# Side-chain replacements in a minibinder against RusA

Crossover junction endodeoxyribonuclease RusA is an enzyme that resolves Holliday junctions in DNA. The site addressed by the starting design, a 70-residue minibinder, centres on a helix whose exposed face mixes charged side chains with small and aliphatic ones.

Target sequence: MEVWMPWPPSTNRIWRNVGKRTLLSKEARLFRNRARGELLAQGAANRQLAGRVAVEVVLYPKNGRAFDIDNKLKALLDALTFSRVWLDDGQVDEIRVVRGPQQEEARARVTIMEMAGGEHGHGTGEADGGGDDDA

Starting binder sequence: GPEEAERILRAVLKNMPSFSEEEGRRLLLRIRSRENLIEATRLFLPGPREGDPETERQARLVADYLMSQQ

Backbone model:
Amino acid sequence: MEVWMPWPPSTNRIWRNVGKRTLLSKEARLFRNRARGELLAQGAANRQLAGRVAVEVVLYPKNGRAFDIDNKLKALLDALTFSRVWLDDGQVDEIRVVRGPQQEEARARVTIMEMAGGEHGHGTGEADGGGDDDA
Amino acid sequence: GPEEAERILRAVLKNMPSFSEEEGRRLLLRIRSRENLIEATRLFLPGPREGDPETERQARLVADYLMSQQ
């Protein structure tokens, strides 16, 4: 499944402090609402993928300014969860983040790939007698 | 009626801060699923009250109005 998402805020811009409280920033709230609207329009919202997934993110910046590509992931993954594209971001076994070429409009292309042999990802990695998580 | 649906739609479009009114209308008209269109309309209705029958009525009214224009 391939979707376009708006340019996300960096992780350090998701929250803000107001007095003694930590609140969702205005930028993060606007991003989340725009992302949900776009995911609804693309038919991705409420798909509720339940299996193990691999995720590829291609980030298309609007200019040549430096940014840390890993700092864009949290907002994108949170928006996918809140839009019920999947059930929980704990379903993600693999993430690839790629810097794409500059475009006029900053955007993210997100590809979600269901993992072979683990279409119901809640059981495969944990139930296979795979040693480490057997406790 | 259509007049009420259009008034509520204008309120929805003005409450889509990440979108111009033109962008918001185009986004809503791209939604082919009635259920997704109801959800999108509800997302941007002013004064979101979860479970409120009037909010749900308004979302359905606008969604049905928009579906008729597709």

The binder's loop residues P17, S18 and F19 lie against target L30 and R34. Its second helix and the following I31 cover target G37, E38, L40 and A41, while its third helix meets target N33, R36, L40 and N46. All structures and outcomes here are computed from models of the interface, and none is measured. Each step modifies the baseline, the best design up to that point, and every replacement is in the binder.

## Step 1: F19->G + I31->V + E39->R

The F19->G + I31->V + E39->R variant is predicted to lose much of its affinity, and it is set aside. No reliable complex emerges. The replacements remove the ring lying on target R34, shorten the side chain covering target L40 and A41, and put a positive charge where a glutamate paired with target R36. Their separate effects cannot be resolved.

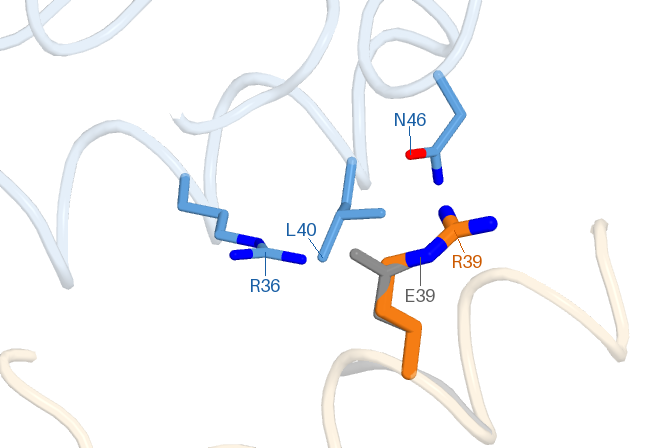
E39->R on the earlier pose near target R36, L40 and N46, with the old side chain gray, the new one orange and target residues blue. Each close-up shows one of several predicted models, with close polar atoms joined by dashes; the text follows the consensus of the predictions, so the two can differ.

## Step 2: F19->L

Modelled engagement of the target by the F19->L variant intensifies, making it the new baseline. Leucine rests on target R34 as phenylalanine did, and binder P17 now reaches that arginine too. The smaller side chain may let the loop settle more closely around the arginine's aliphatic stem.

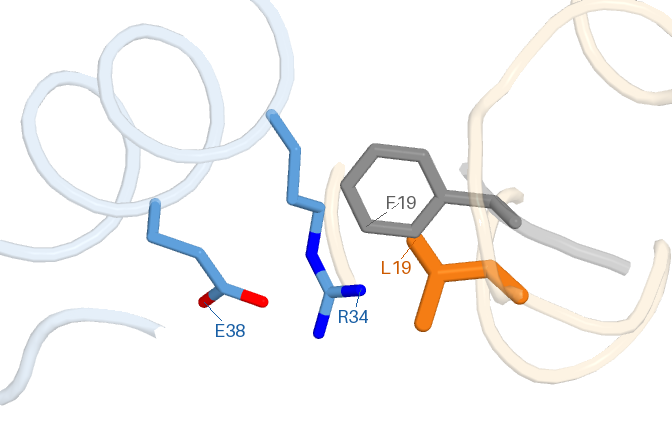
F19->L beside target R34 and E38.

## Step 3: N36->E

Computed scoring places N36->E level with the baseline, which stays. Either side chain at this third-helix position leans on target L40, and the added charge finds no partner. Binder L43 loses touch with target N33 at little apparent cost.

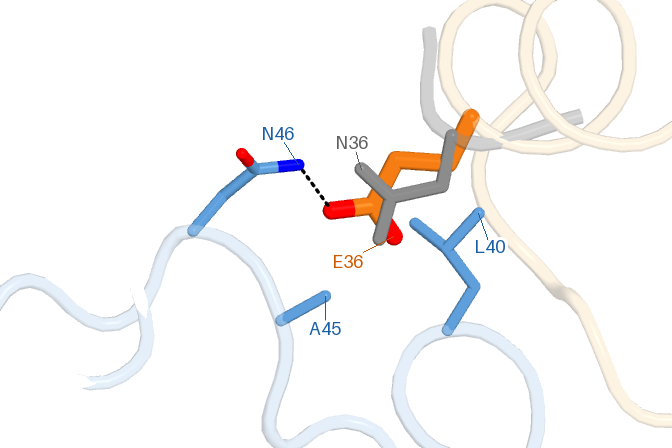
N36->E near target L40, A45 and N46.

## Step 4: P17->K + L27->R + N36->E

The P17->K + L27->R + N36->E variant is expected to bind the target worse and is not retained. The binder moves. K17 keeps the proline's contact with target R34, loses target L30 and bonds through its backbone to target E38. R27 leaves target G37 and E38 to lie on A41 and Q42, and E36 only grazes target N46.

Binder S18 gains hydrogen bonds to target E38 and R107, but binder L19 parts from target R34, I31 from target L40, and E39 from target N46. The new bonds apparently do not repay these losses.

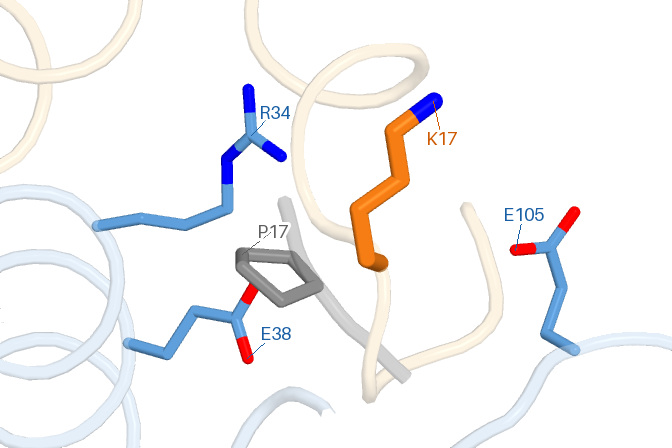
P17->K near target R34, E38 and E105, with the old binder laid onto the new pose.

## Step 5: L19->F + R30->Y + E39->K

The L19->F + R30->Y + E39->K variant suffers a large predicted loss of affinity and is dropped. The model cannot place it with confidence. Besides undoing step 2, it removes the salt bridges from binder R30 to target E38 and from binder E39 to target R36. Lysine could repel R36, though this step does not isolate that effect.

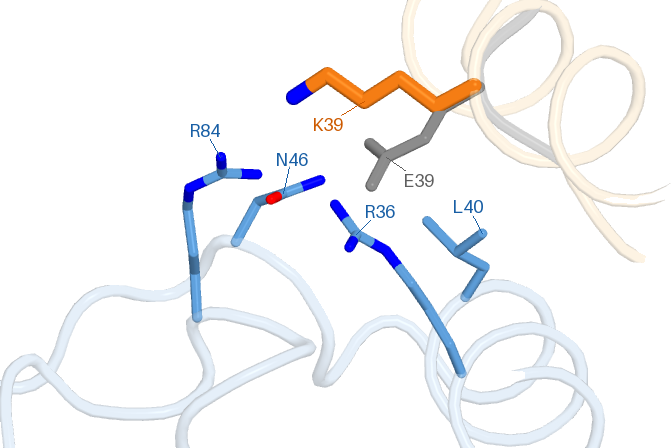
E39->K on the earlier pose near target R36, L40, N46 and R84.

## Step 6: S18->Q + E39->D + F44->S

Predicted engagement by the S18->Q + E39->D + F44->S variant wanes sharply, so the baseline stands. Its docking is uncertain. Binder S18 had only brushed target R34. Aspartate keeps the charge facing target R36 but shortens its reach, and serine removes the ring covering target N33 and G37. Any of these changes could contribute.

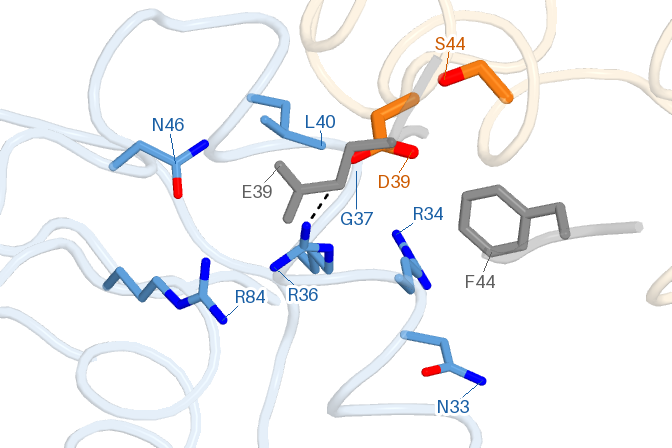
E39->D and F44->S near target N33, G37, R36 and L40.

## Step 7: L27->R

Computed scoring puts L27->R far below the baseline, and leucine stays. The variant has no dependable binding mode. In the second helix, leucine covers target G37, E38 and A41, a shallow patch that probably suits a compact nonpolar group better than a long charged one, despite the nearby glutamate.

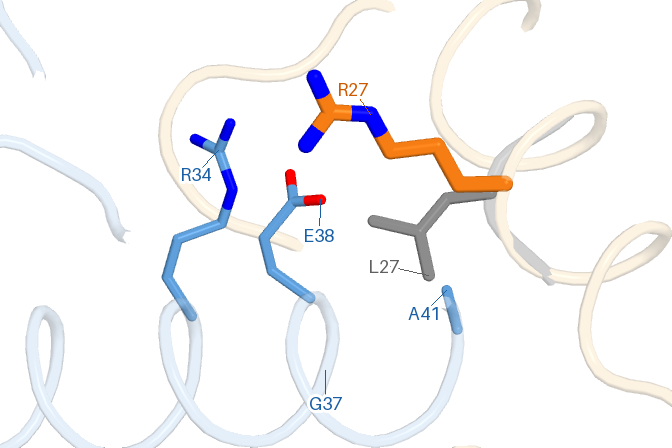
L27->R on the earlier pose near target R34, G37, E38 and A41.

## Step 8: I31->L

The I31->L variant is predicted to bind far worse and is discarded. Isoleucine in this loop sits against target L40 and A41, whereas its isomer yields no trustworthy complex. Hydrophobicity alone is evidently insufficient in this arrangement, and the contacts do not explain so large an effect.

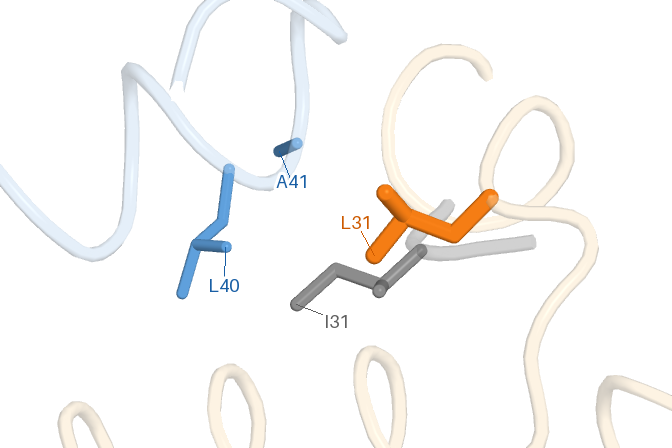
I31->L beside target L40 and A41.

## Step 9: L19->M

The L19->M variant keeps its predicted affinity, and the baseline retains leucine. Methionine also lies along target R34, and the backbone of binder S18 gains a hydrogen bond to that residue. Either aliphatic side chain seems adequate here.

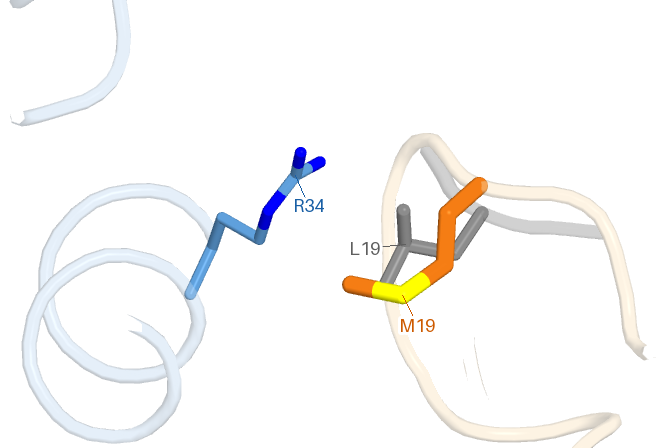
L19->M beside target R34.

## Step 10: E39->G

Modelled engagement by the E39->G variant falls steeply, and the replacement is rejected. No convincing pose remains. Glycine gives up the salt bridge to target R36, the packing on L40 and the hydrogen bond to N46, and it may also loosen the binder's third helix. This isolates a sensitivity that the combined replacements at position 39 could only suggest.

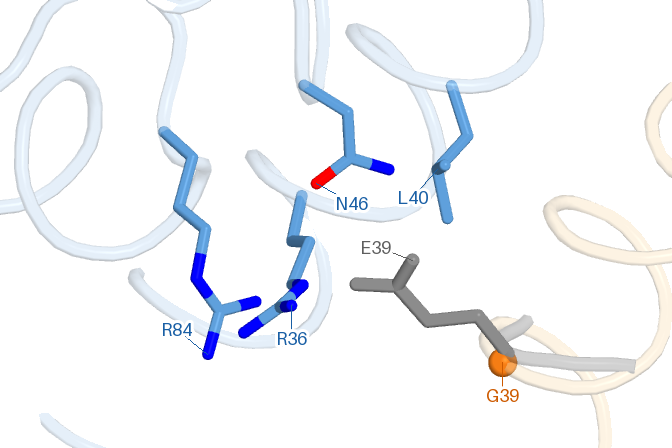
E39->G on the earlier pose near target R36, L40, N46 and R84.

## Step 11: I31->R + L43->P + F44->I

Computed scoring places I31->R + L43->P + F44->I above the baseline, and all three replacements are carried forward. The binder adopts a different position. R31 exchanges the packing on target L40 and A41 for a salt bridge with D133 in the target's acidic tail. P43 keeps target N33 but loses R36, and I44 keeps target G37 but loses N33.

Binder N15 now hydrogen-bonds to target R34, and binder M16 meets target G37 and E38. Meanwhile binder P17 leaves target L30, L19 leaves target R34, and L27 leaves target G37. The gain may come from this rearrangement as a whole and cannot be assigned to one replacement.

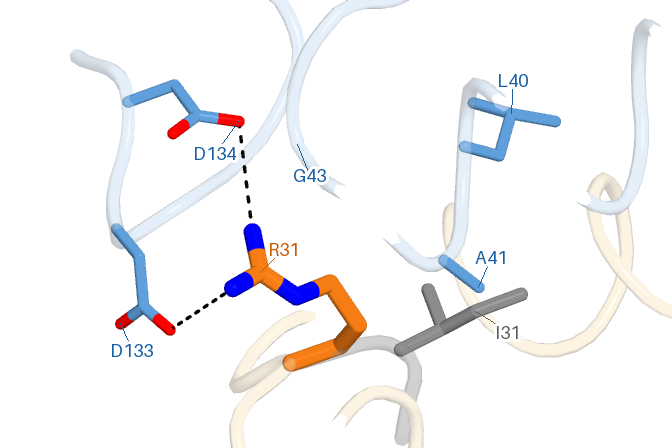
I31->R near target L40, A41, D133 and D134.

## Step 12: E39->G

On the new baseline, the E39->G variant is expected to bind far worse, and glutamate stays. The complex again cannot be modelled reliably. The salt bridge to target R36 is now the glutamate's only contact, which points to that pairing as important in both poses, although helix destabilisation remains possible.

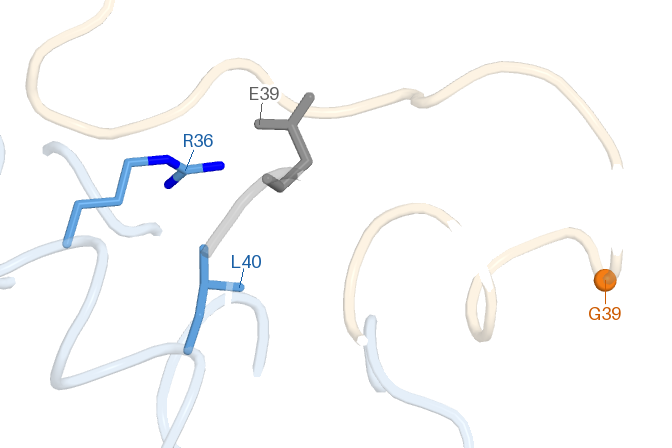
E39->G on the earlier pose near target R36 and L40.

## Step 13: I44->F

The I44->F variant gains greatly in predicted affinity and becomes the baseline. Isoleucine touched only target G37, while the restored phenylalanine spans target R34, G37 and E38. Glycine leaves an opening on the helix surface that a broad ring plausibly fills well.

Binder P17 gains packing and L19 a backbone hydrogen bond at target E38, and binder R31 settles on target A41. Binder N15 releases target R34, and M16 leaves target G37 and A41. The improvement in step 11 thus seems to have come in spite of the isoleucine.

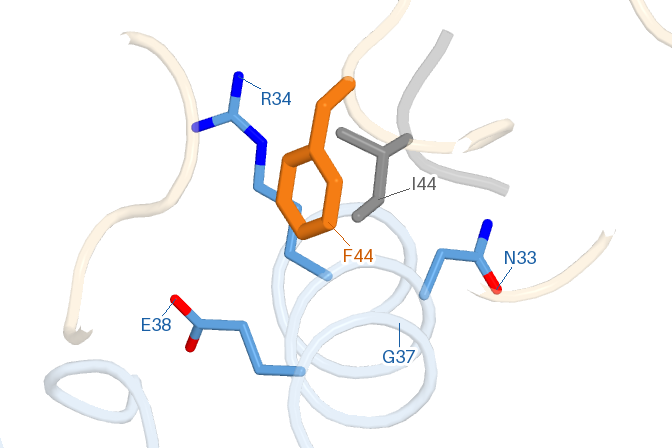
I44->F near target N33, R34, G37 and E38.

## Step 14: P43->Q

Predicted engagement by the P43->Q variant weakens greatly, so proline is kept. Glutamine still touches target N33 but trades R34 for G37. Binder E39 gains contact with target L40, while binder L19 loses its backbone bond to target E38. Proline's compact, rigid ring may help maintain the geometry of this pose.

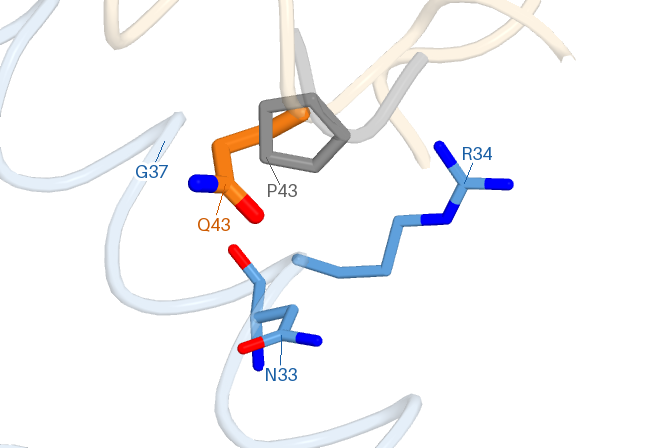
P43->Q beside target N33, R34 and G37.

## Step 15: S18->D

Computed scoring ranks S18->D far below the baseline, which is unchanged. The variant finds no well-defined placement. By now serine nestles against target W4 and M5, bonds through its backbone to target E38 and R107, and also hydrogen-bonds to E38 through its side chain. Aspartate would replace that hydroxyl donor with a negative charge, probably repelling the glutamate.

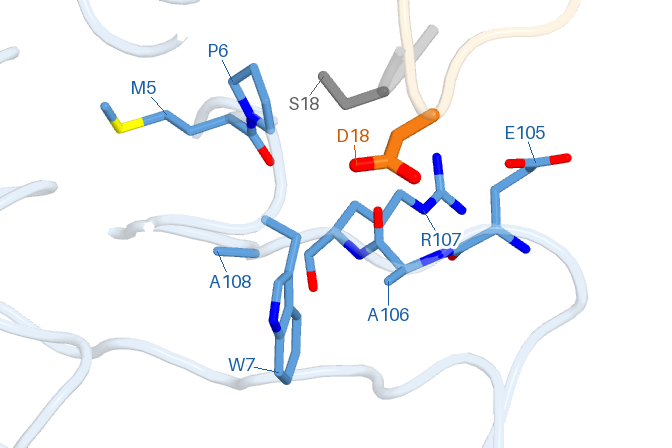
S18->D on the earlier pose near target M5, P6, E105 and R107.

## Step 16: R30->L

The R30->L variant is predicted to bind about as well and is not adopted. The salt bridge to target D132 disappears, leucine makes no lasting contact, and binder R31 gains packing on target G43. This pairing with the tail appears dispensable, perhaps because it is exposed to solvent.

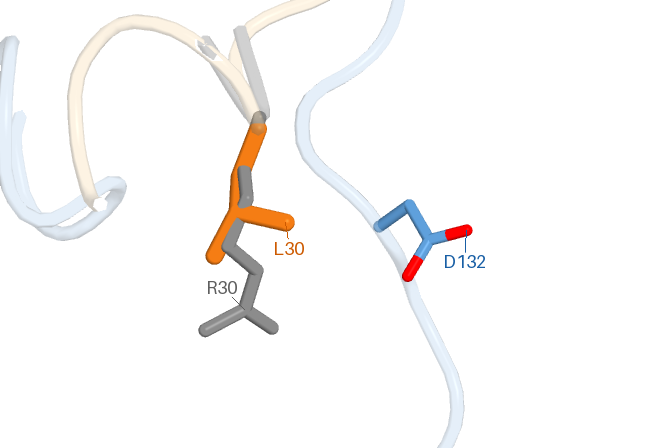
R30->L near target D132.

## Step 17: P17->Y

The P17->Y variant loses a great deal of predicted affinity and is set aside. Proline fits against target P6 and E38, whereas tyrosine offers only a backbone hydrogen bond to E38. Binder L19 loses both its packing and its bond to that glutamate. New contacts from binder E39 to target L40 and from binder P43 to target R34 do not compensate, which suggests that proline helps shape the loop.

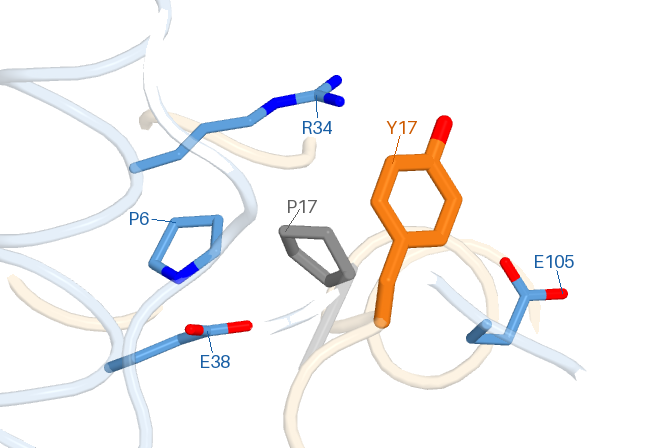
P17->Y near target P6, R34, E38 and E105.

## The resulting design

The best design is that of step 13, carrying F19->L + I31->R + L43->P with the original F44 restored. Its interface is modelled with confidence, and it is predicted to bind far better than the starting design.

Final binder sequence: GPEEAERILRAVLKNMPSLSEEEGRRLLLRRRSRENLIEATRPFLPGPREGDPETERQARLVADYLMSQQ

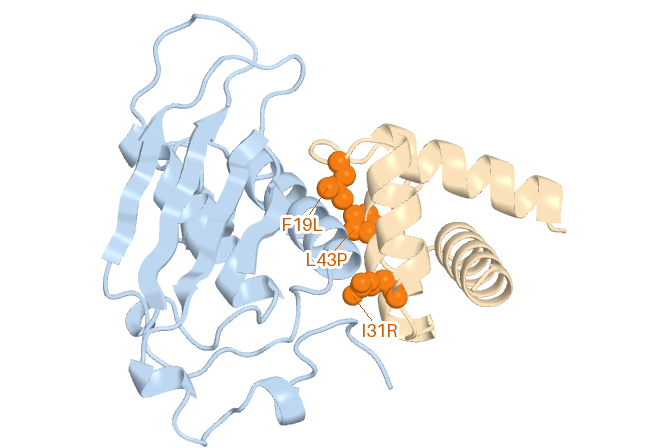
The final complex, with the target pale blue, the binder pale orange and side chains that differ from the start shown as orange spheres.

## What the predictions favor

The predictions favor a binder that pairs a glutamate at position 39 with target R36 and lays a phenylalanine at position 44 across target R34, G37 and E38, with proline beside it at 43. They also favor a loop fitted around target E38, with proline at 17, a small hydrogen-bond donor such as serine at 18, and an aliphatic residue at 19, where leucine also reaches target W4 and Q42.

Leucine is preferred to arginine at binder position 27, as tested in the earlier pose. Position 31 depends on context: isoleucine suits the earlier pose, while arginine bonds to the backbone of target A41 in the final one. Binder positions 30 and 36 each tolerate the replacement tested alone there.

The changes to avoid are removing the acidic side chain opposite target R36, placing an acid beside target E38, exchanging the ring over target G37 for isoleucine, and substituting larger polar residues for the prolines at binder positions 17 and 43.